Refining an antibody Fv against a phage tail assembly chaperone

The surface this antibody Fv covers is a largely helical face of a phage tail assembly chaperone from Veillonellaceae, bordered by a strand and several loops. It mixes hydrophobic patches with acidic side chains. All structures and binding outcomes described here are predictions, with no measured affinities behind them.

Target sequence: MEQSLSGFMREDFLKKEVVTYIASKKFKDEQGEPISWEIQVLSNKEVQKIIDRNTKLSPMNGAVKQYKKELNSERVYLEMALKAIIYPNLNDEQLQRFYGTIGAEDTLKAMLNPGELTDLMLAVQEACGYNVGMKEEIKHVKNC

Starting Fv: VH: EVKLQESGPSLVKPSQTLSLTCSVTGDSRRIFVWSWIRQFPGNRLEYMGFVSILGDTLYNPSLKSRISITRDTSKNQYYLDLNSVTTEDTAVYYCANQRPTYWGQGTTVTVSS VL: DIELTQSPATLSVTPGNSVSISCRASQSLKLLFGFHLLFWYQQKSHESPRLLIKYATILLSGIPSRFSGSGSGTDFTLSINSVETEDLAVYFCQQGLEFPRTFGGGTKLEIK

Predicted structure:
């Protein structure tokens, strides 16, 4: 008996989900309400690329041709946030000029205080379905 | 402003299933995870598990396979089912968000014959 | 599971004096920017817990400035300077680093 695959192949499954989030109450619209940021849910492929470029292979002490993976988890969380934010457009030239920054990372750090930035970075993890503290990071620490 | 409100029976007999509802009203744009937490007599708190905005669940291993957390997003409601309860499941049950920042008022559930 | 040990279990204080409540984790809670995923809650009688401090040191909006958090790694402290009568409550720490989230056993603050 063949099982149909149609339940897995709705066209809307190809579309990235976008959620709204209030990153800081200091940014207000014309009605004085906090502005919602728009955050896209990243694909597994996008997340893996970010993890891969922030993972180094280091020789294991005393071991020939053996390597351990060292993950820069802070960079992973930050890069995921930068990739996920679609509104405001952190690459917008006018926005960067206003904050006196170069690039999306500098602009994000100029717009948000450290607590707000941490909240946002964790919110992006949660929106993408991760529990806080990715298992691979914890496993890496334990294996070292 | 978001408000979380638990509802369900206050008395459940041993071996039955405890079923609770969390109703969410107000602005939930900062809530991506819906958690259940319980507080035993003597104040000890236990994080039971969650369901995410994407429908993923994760449960405390201490509850083994007795727990189920589900949702009805059209009603903005989130549900806890705890199977095969004993008197040790007597507690105040809270629904909460992800960290948790927002807590419901809690509902007291007593498991007794 | 990450265990959190609070001390003392009970604290009695005269209004106007200061207190400190300790929370020790079985492993480091450090994650981002040197922040620690350690949270402090206040629970008054017949109420749900209220978040006071996130990331070990960040006071939530609307919480009186007499509350503060400090510490790093595995050792954390909630401080209340010049305790007021409305501070009568049980105080909990909570870790957000690993699932399941876990809580300290609580510290009951009594006002003389």
């Amino acid at each position: 008996m063949e099982q149909s695959l149609s339940g897995f192949m709705r066209e809307d499954f190809l579309k990235k989900e976008v959620v709204t989030y209030i990153a800081s109450k200091k940014f207000k619209d014309e009605q004085g309400e906090p502005i919602s940021w728009e955050i896209q849910v990243l694909s597994n492929k996008e997340v893996q690329k970010i993890i891969d470029r922030n993972t180094k292979l280091s020789p294991m002490n005393g071991a020939v041709k053996q390597y351990k993976k060292e993950l820069n988890s802070e960079r992973v969380y930050l890069e995921m946030a930068l990739k996920a934010i679609i509104y405001p457009n952190l690459n917008d030239e006018q926005l960067q000029r206003f904050y006196g920054t170069i690039g999306a990372e500098d602009t994000l750090k100029a717009m948000l205080n450290p607590g707000e930035l941490t909240d946002l970075m964790l919110a992006v993890q949660e929106a993408c379905g991760y529990n806080v503290g990715m298992k691979e990071e914890i496993k890496h620490v334990k294996n070292c | 402003e978001v408000k979380l409100q638990e509802s369900g029976p206050s008395l459940v007999k041993p071996s039955q299933t405890l079923s609770l509802t969390c109703s969410v009203t107000g602005d939930s744009r900062r809530i991506f995870v819906w958690s259940w937490i319980r507080q035993f007599p003597g104040n000890r708190l236990e994080y039971m598990g969650f369901v995410s905005i994407l429908g993923d669940t994760l449960y405390n291993p201490s509850l083994k396979s007795r727990i189920s957390i589900t949702r009805d997003t059209s009603k903005n409601q989130y549900y806890l089912d705890l199977n095969s309860v004993t008197t040790e499941d007597t507690a105040v049950y809270y629904c909460a968000n992800q960290r948790p920042t927002y807590w419901g008022q809690g509902t007291t559930v007593t498991v007794s014959s | 599971d990450i265990e959190l040990t609070q001390s003392p279990a009970t604290l009695s204080v005269t209004p106007g004096n200061s207190v400190s409540i300790s929370c020790r984790a079985s492993q480091s809670l450090k994650l981002l920017f040197g922040f620690h995923l350690l949270f402090w809650y206040q629970q008054k009688s017949h109420e749900s817990p209220r978040l006071l401090i996130k990331y070990a040191t960040i006071l939530l909006s609307g919480i009186p400035s007499r509350f503060s958090g400090s510490g790093s790694g595995t050792d954390f402290t909630l401080s209340i300077n010049s305790v007021e009568t409305e501070d009568l409550a049980v105080y909990f720490c909570q870790q957000g680093l690993e699932f399941p989230r876990t809580f300290g056993g609580g510290t009951k603050l009594e006002i003389k």

Numbering runs sequentially along each chain and follows no antibody scheme. Binder residues are marked VH or VL, and unmarked residues belong to the target.

In the starting model, VL Leu31, VL Leu32 and VL Phe33 of CDR-L1 cover a patch around Glu74, Tyr77 and Met121. VL Tyr55 lies against Thr118 and Leu122 and hydrogen bonds to Asp119, which also forms a salt bridge with VL Lys54. CDR-H1 covers the region around Tyr21 and Ala123, while VH Arg99 pairs with Glu126. Each variant is compared with the parent sequence, meaning the best design so far, and its substitutions are carried forward only if it improves on that parent.

VH L54Y, in CDR-H2, leaves predicted binding about the same. The leucine only grazes Glu17, Val41 and the stretch from Ala127 to Gly129. Tyrosine rests on Ala127 and Gly129 and hydrogen bonds to the Ala127 backbone, but VL Phe35 loses Thr118, which may offset the gain.

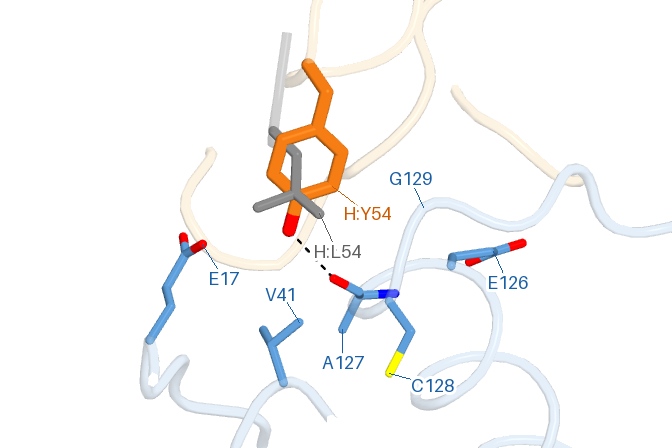
VH L54Y near Glu17, Ala127 and Gly129, with the old side chain in gray, the new one in orange and target residues in blue. Here and below, any dashes link polar atoms that lie close in one sampled model; the text follows the consensus of the predictions, so the two can differ.

VL F33E with VL Y55W is predicted to weaken binding greatly. The parent's phenylalanine contacts Glu74, Leu117 and Met121, and its CDR-L2 tyrosine bonds to Asp119. The variant cannot be placed reliably, so its contacts are unknown. A carboxylate near Glu74 and a bulkier ring lacking the hydroxyl are both plausible liabilities.

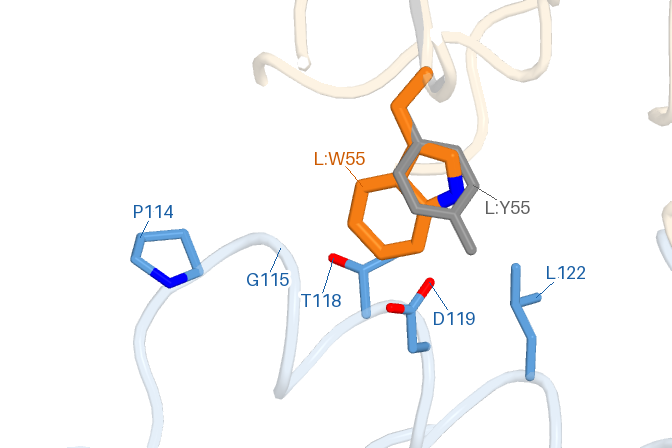
VL Y55W, overlaid on the parent's pose, near Thr118, Asp119 and Leu122.

With VL F33W and VL I58L, the modelled interface holds steady. Tryptophan keeps Glu74 and Met121 while trading Leu117 for Leu78, and either side chain at VL position 58 merely brushes Gly115. VH Arg29 also picks up Ile22. VL position 33 appears to accept a larger ring without profiting from it.

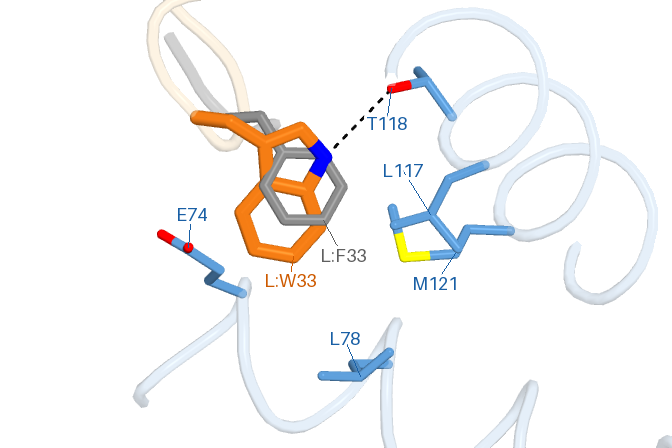
VL F33W among Glu74, Leu78, Leu117 and Met121.

The variant carrying VL L31T and VL Y55D is far less likely to bind, by the model. It replaces the leucine touching Tyr77 and the ring spanning Thr118, Asp119 and Leu122, and no dependable pose emerges. Aspartate could be repelled by Asp119, although its effect cannot be separated from the threonine's.

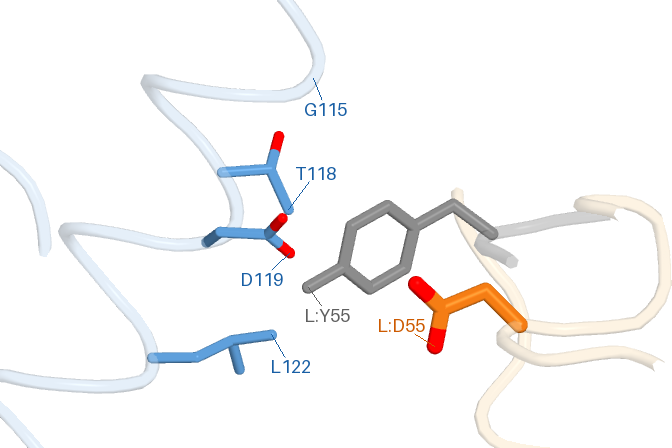
VL Y55D beside Thr118, Asp119 and Leu122.

VL L32G makes little difference to predicted binding. Leucine contacts Glu74, Tyr77, Thr118 and Met121, whereas glycine scarcely reaches Glu74. The contacts do not explain this tolerance, a reminder that a side chain can touch much of a surface and still be dispensable.

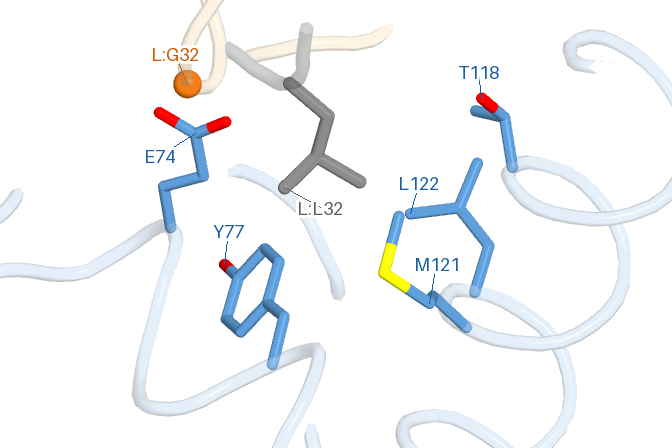
VL L32G facing Glu74, Tyr77, Thr118 and Met121.

Combining VL L31F and VL L32V improves the modelled interface, and this variant becomes the parent sequence. Where VL Leu31 meets only Tyr77, phenylalanine also reaches Thr118 and Leu122. Valine keeps Glu74, Tyr77 and Met121 but gives up Thr118. The ring may help by bridging two helical segments, perhaps with room provided by its smaller neighbour, but the credit belongs to the pair.

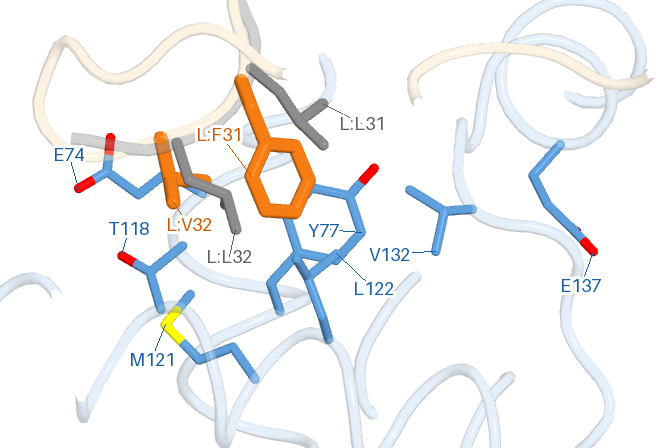
VL L31F and VL L32V with Glu74, Tyr77, Thr118, Met121 and Leu122.

VH F32L, in CDR-H1, is predicted to strengthen binding and joins the parent sequence. Phenylalanine contacts Val19, Tyr21 and Ala123, and leucine exchanges Val19 for Ala127. A smaller, flexible hydrophobe may settle better against these helical alanines. Elsewhere, VH Arg29 gains a salt bridge to the target's Glu33 and VH Leu54 loses Val41, so the effect may not be purely local.

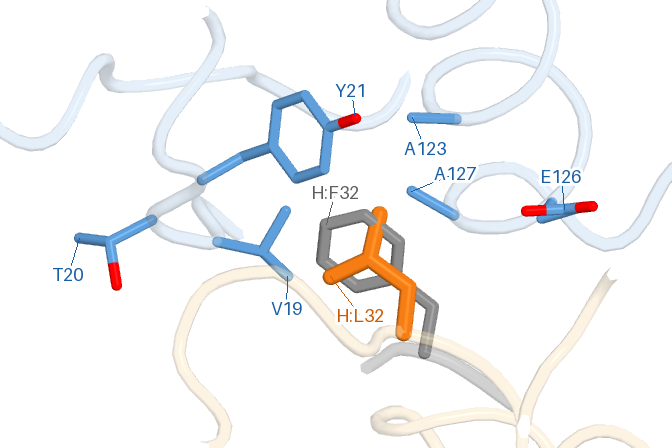
VH F32L near Val19, Tyr21, Ala123 and Ala127.

Under VL V32Y, the modelled interface deteriorates. Tyrosine retains the valine's contacts with Glu74 and Met121, adds Leu78 and hydrogen bonds to Lys109. Its neighbours change partners, however: VL Phe31 gains Glu74 and Met121, while VL Phe33 leaves Met121 for Lys109. A third consecutive aromatic residue may crowd the loop at a cost the new contacts do not repay.

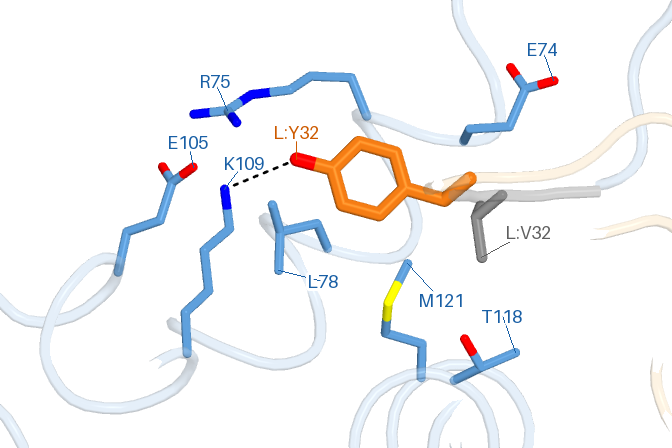
VL V32Y among Glu74, Leu78, Lys109 and Met121.

VL F33Q is about as likely to bind as its parent, by the model. Hydrophobic contact with Leu117 and Met121 gives way to a hydrogen bond from the glutamine's backbone to Glu74. VL Phe35 gains Gly115, and VH Arg30 loses its bond to the Ile22 backbone. An aromatic ring therefore seems optional here.

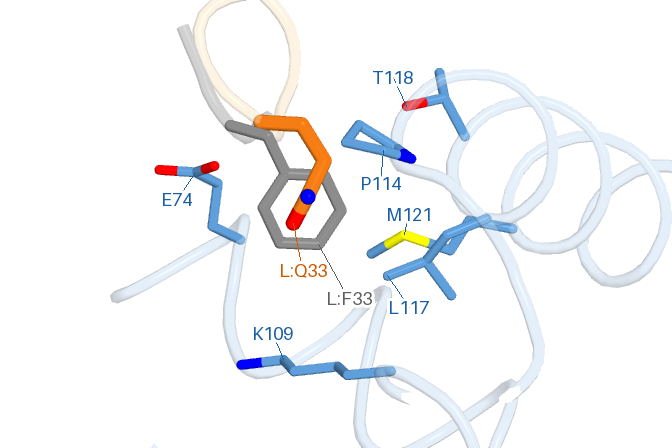
VL F33Q beside Glu74, Leu117 and Met121.

Together, VL F31H and VL R101N are predicted to weaken binding sharply. Histidine keeps Tyr77 but loses Thr118 and Leu122. In CDR-L3, the arginine only skims Glu126 and Asn131, and asparagine makes no lasting contact. Although CDR-L1 gains contacts with Ser73 and Tyr77, VH loses contacts with Glu17, Val19 and Glu33. Losing the hydrophobic bridge is a reasonable explanation, but the arginine may matter too.

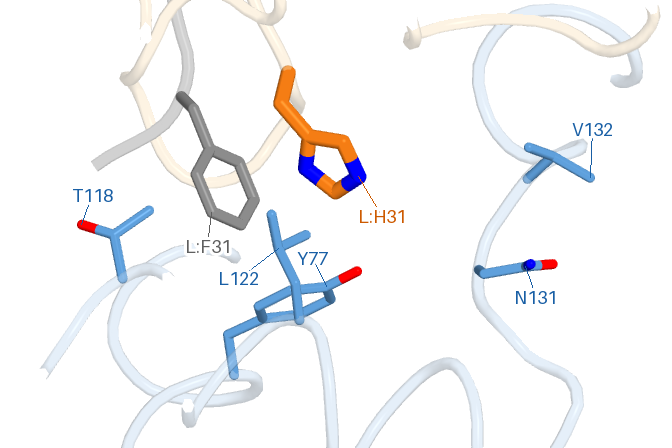
VL F31H near Tyr77, Thr118 and Leu122.

After VH R29S, predicted binding is essentially unchanged. Arginine leans on Ile22 and pairs with the target's Glu33, while serine hardly meets Thr20 and Ile22. VL Phe35 gains Gly115. The salt bridge seems to be worth little, as is common when water competes for the charges.

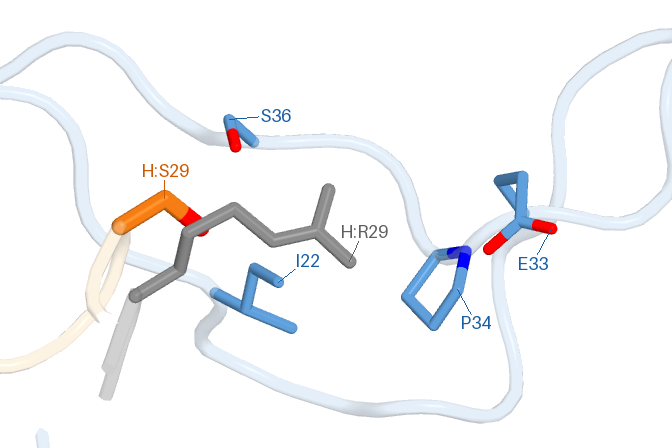
VH R29S with target residues Ile22, Glu33 and Ser36.

VH V33F makes the Fv less likely to bind, by the model. Both side chains sit against Glu126, so the contacts offer no explanation. The ring may simply be too bulky for this part of CDR-H1.

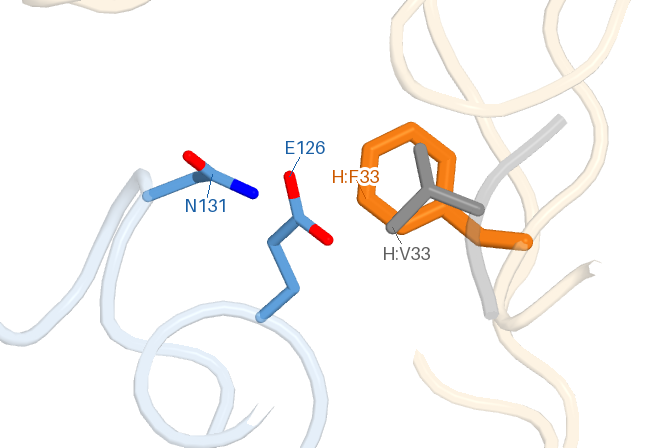
VH V33F next to Glu126 and Asn131.

With VL F31L and VL V32L, which restore the starting leucines, the modelled interface deteriorates severely. VL position 31 again touches only Tyr77, losing Thr118 and Leu122, while VL position 32 keeps Glu74 and Met121. This supports the value of the earlier pair. The contacts point toward the ring, though both positions again change together.

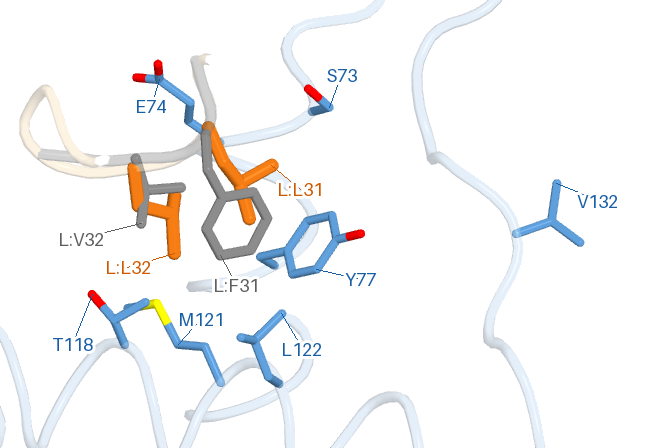
VL F31L and VL V32L facing Glu74, Tyr77, Thr118, Met121 and Leu122.

VH R30N with VL F31Y is predicted to strengthen binding, and both enter the parent sequence. Asparagine preserves the arginine's contact with Ile22 and its hydrogen bond to that residue's backbone, adds Tyr21 and gives up a salt bridge to Asp119. Tyrosine still spans Tyr77, Thr118 and Leu122, and now also touches and hydrogen bonds to Gln125. Meanwhile, VH Phe50 gains Asn131 and VH Arg29 loses Glu33. Adding a polar tip while preserving the ring's packing is chemically attractive, but either substitution could supply the gain.

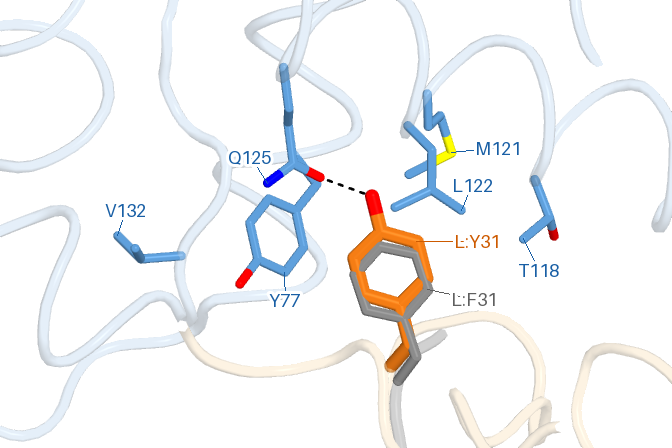
VL F31Y among Tyr77, Thr118, Leu122 and Gln125.

VL I58K has no clear effect on the modelled interface. Isoleucine lies just within reach of Gly115, and lysine finds no stable partner. This CDR-L2 position appears too peripheral to matter much.

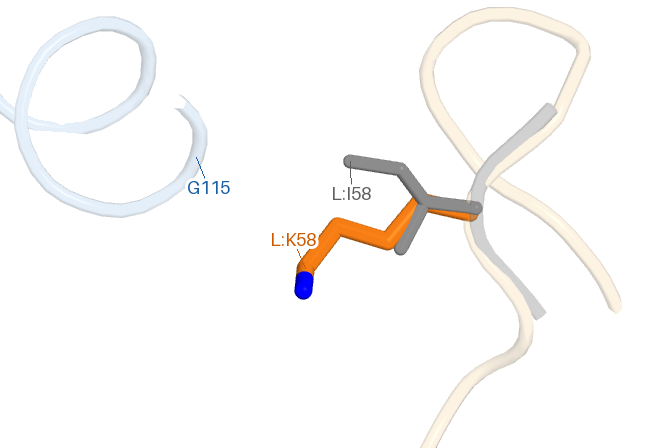
VL I58K near Gly115.

The combination of VL Y31A and VL Y55F is much less likely to bind, by the model. Alanine abandons Tyr77, Thr118, Leu122 and Gln125 and only grazes Glu74. Phenylalanine preserves the packing at VL position 55 but cannot hydrogen bond to Asp119, and VH Phe50 loses Asn131. The missing ring, the missing hydroxyl or both may be responsible.

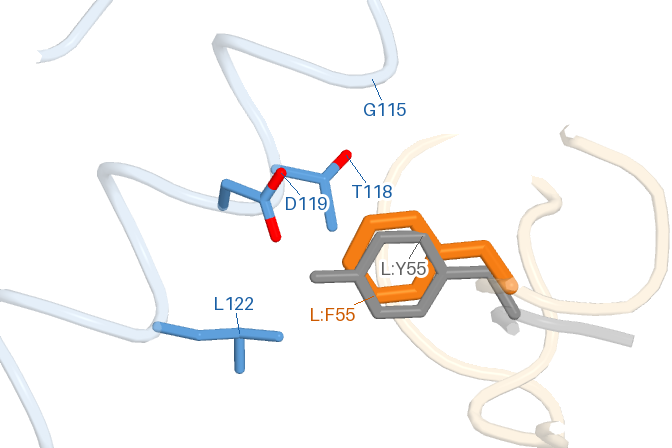
VL Y55F beside Thr118, Asp119 and Leu122.

The best design overall carries VH R30N, VH F32L, VL L31Y and VL L32V. It is predicted to bind far better than the starting Fv, with moderate confidence in its modelled interface.

Final Fv: VH: EVKLQESGPSLVKPSQTLSLTCSVTGDSRNILVWSWIRQFPGNRLEYMGFVSILGDTLYNPSLKSRISITRDTSKNQYYLDLNSVTTEDTAVYYCANQRPTYWGQGTTVTVSS VL: DIELTQSPATLSVTPGNSVSISCRASQSLKYVFGFHLLFWYQQKSHESPRLLIKYATILLSGIPSRFSGSGSGTDFTLSINSVETEDLAVYFCQQGLEFPRTFGGGTKLEIK

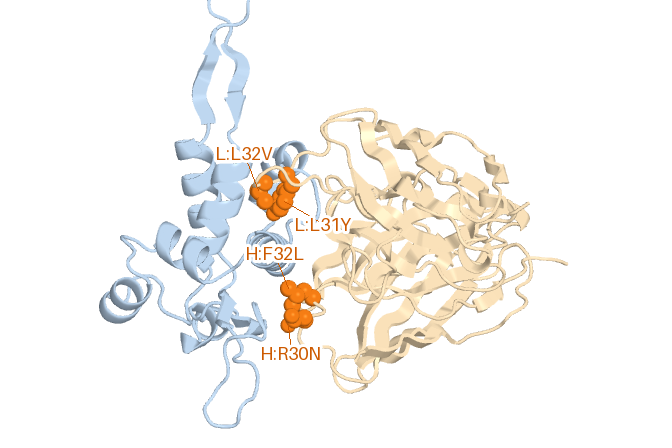
The final complex, with the target in pale blue, the binder in pale orange and side chains that differ from the start as orange spheres.

Against this target, the predictions favor aromatic cover over Thr118 and Leu122. At VL position 31, that means phenylalanine or tyrosine reaching across from Tyr77, with tyrosine also bonding to Gln125. At VL position 55, it means a tyrosine bonding to Asp119. Both preferences are inferred from paired substitutions. The favored design also keeps VL Lys54 and VH Arg99 opposite the acidic Asp119 and Glu126, although neither is varied.

Around this core, the predictions favor compact side chains: leucine at VH position 32, valine at VH position 33 and VL position 32, and, alongside VL Tyr31, an asparagine at VH position 30 that bonds to the Ile22 backbone. VH positions 29 and 54 and VL positions 33 and 58 show some latitude. The changes to avoid are large rings at VH position 33 or VL position 32, smaller side chains at VL position 31, replacement of VL Tyr55 and, more tentatively, acidic residues facing Glu74 or Asp119.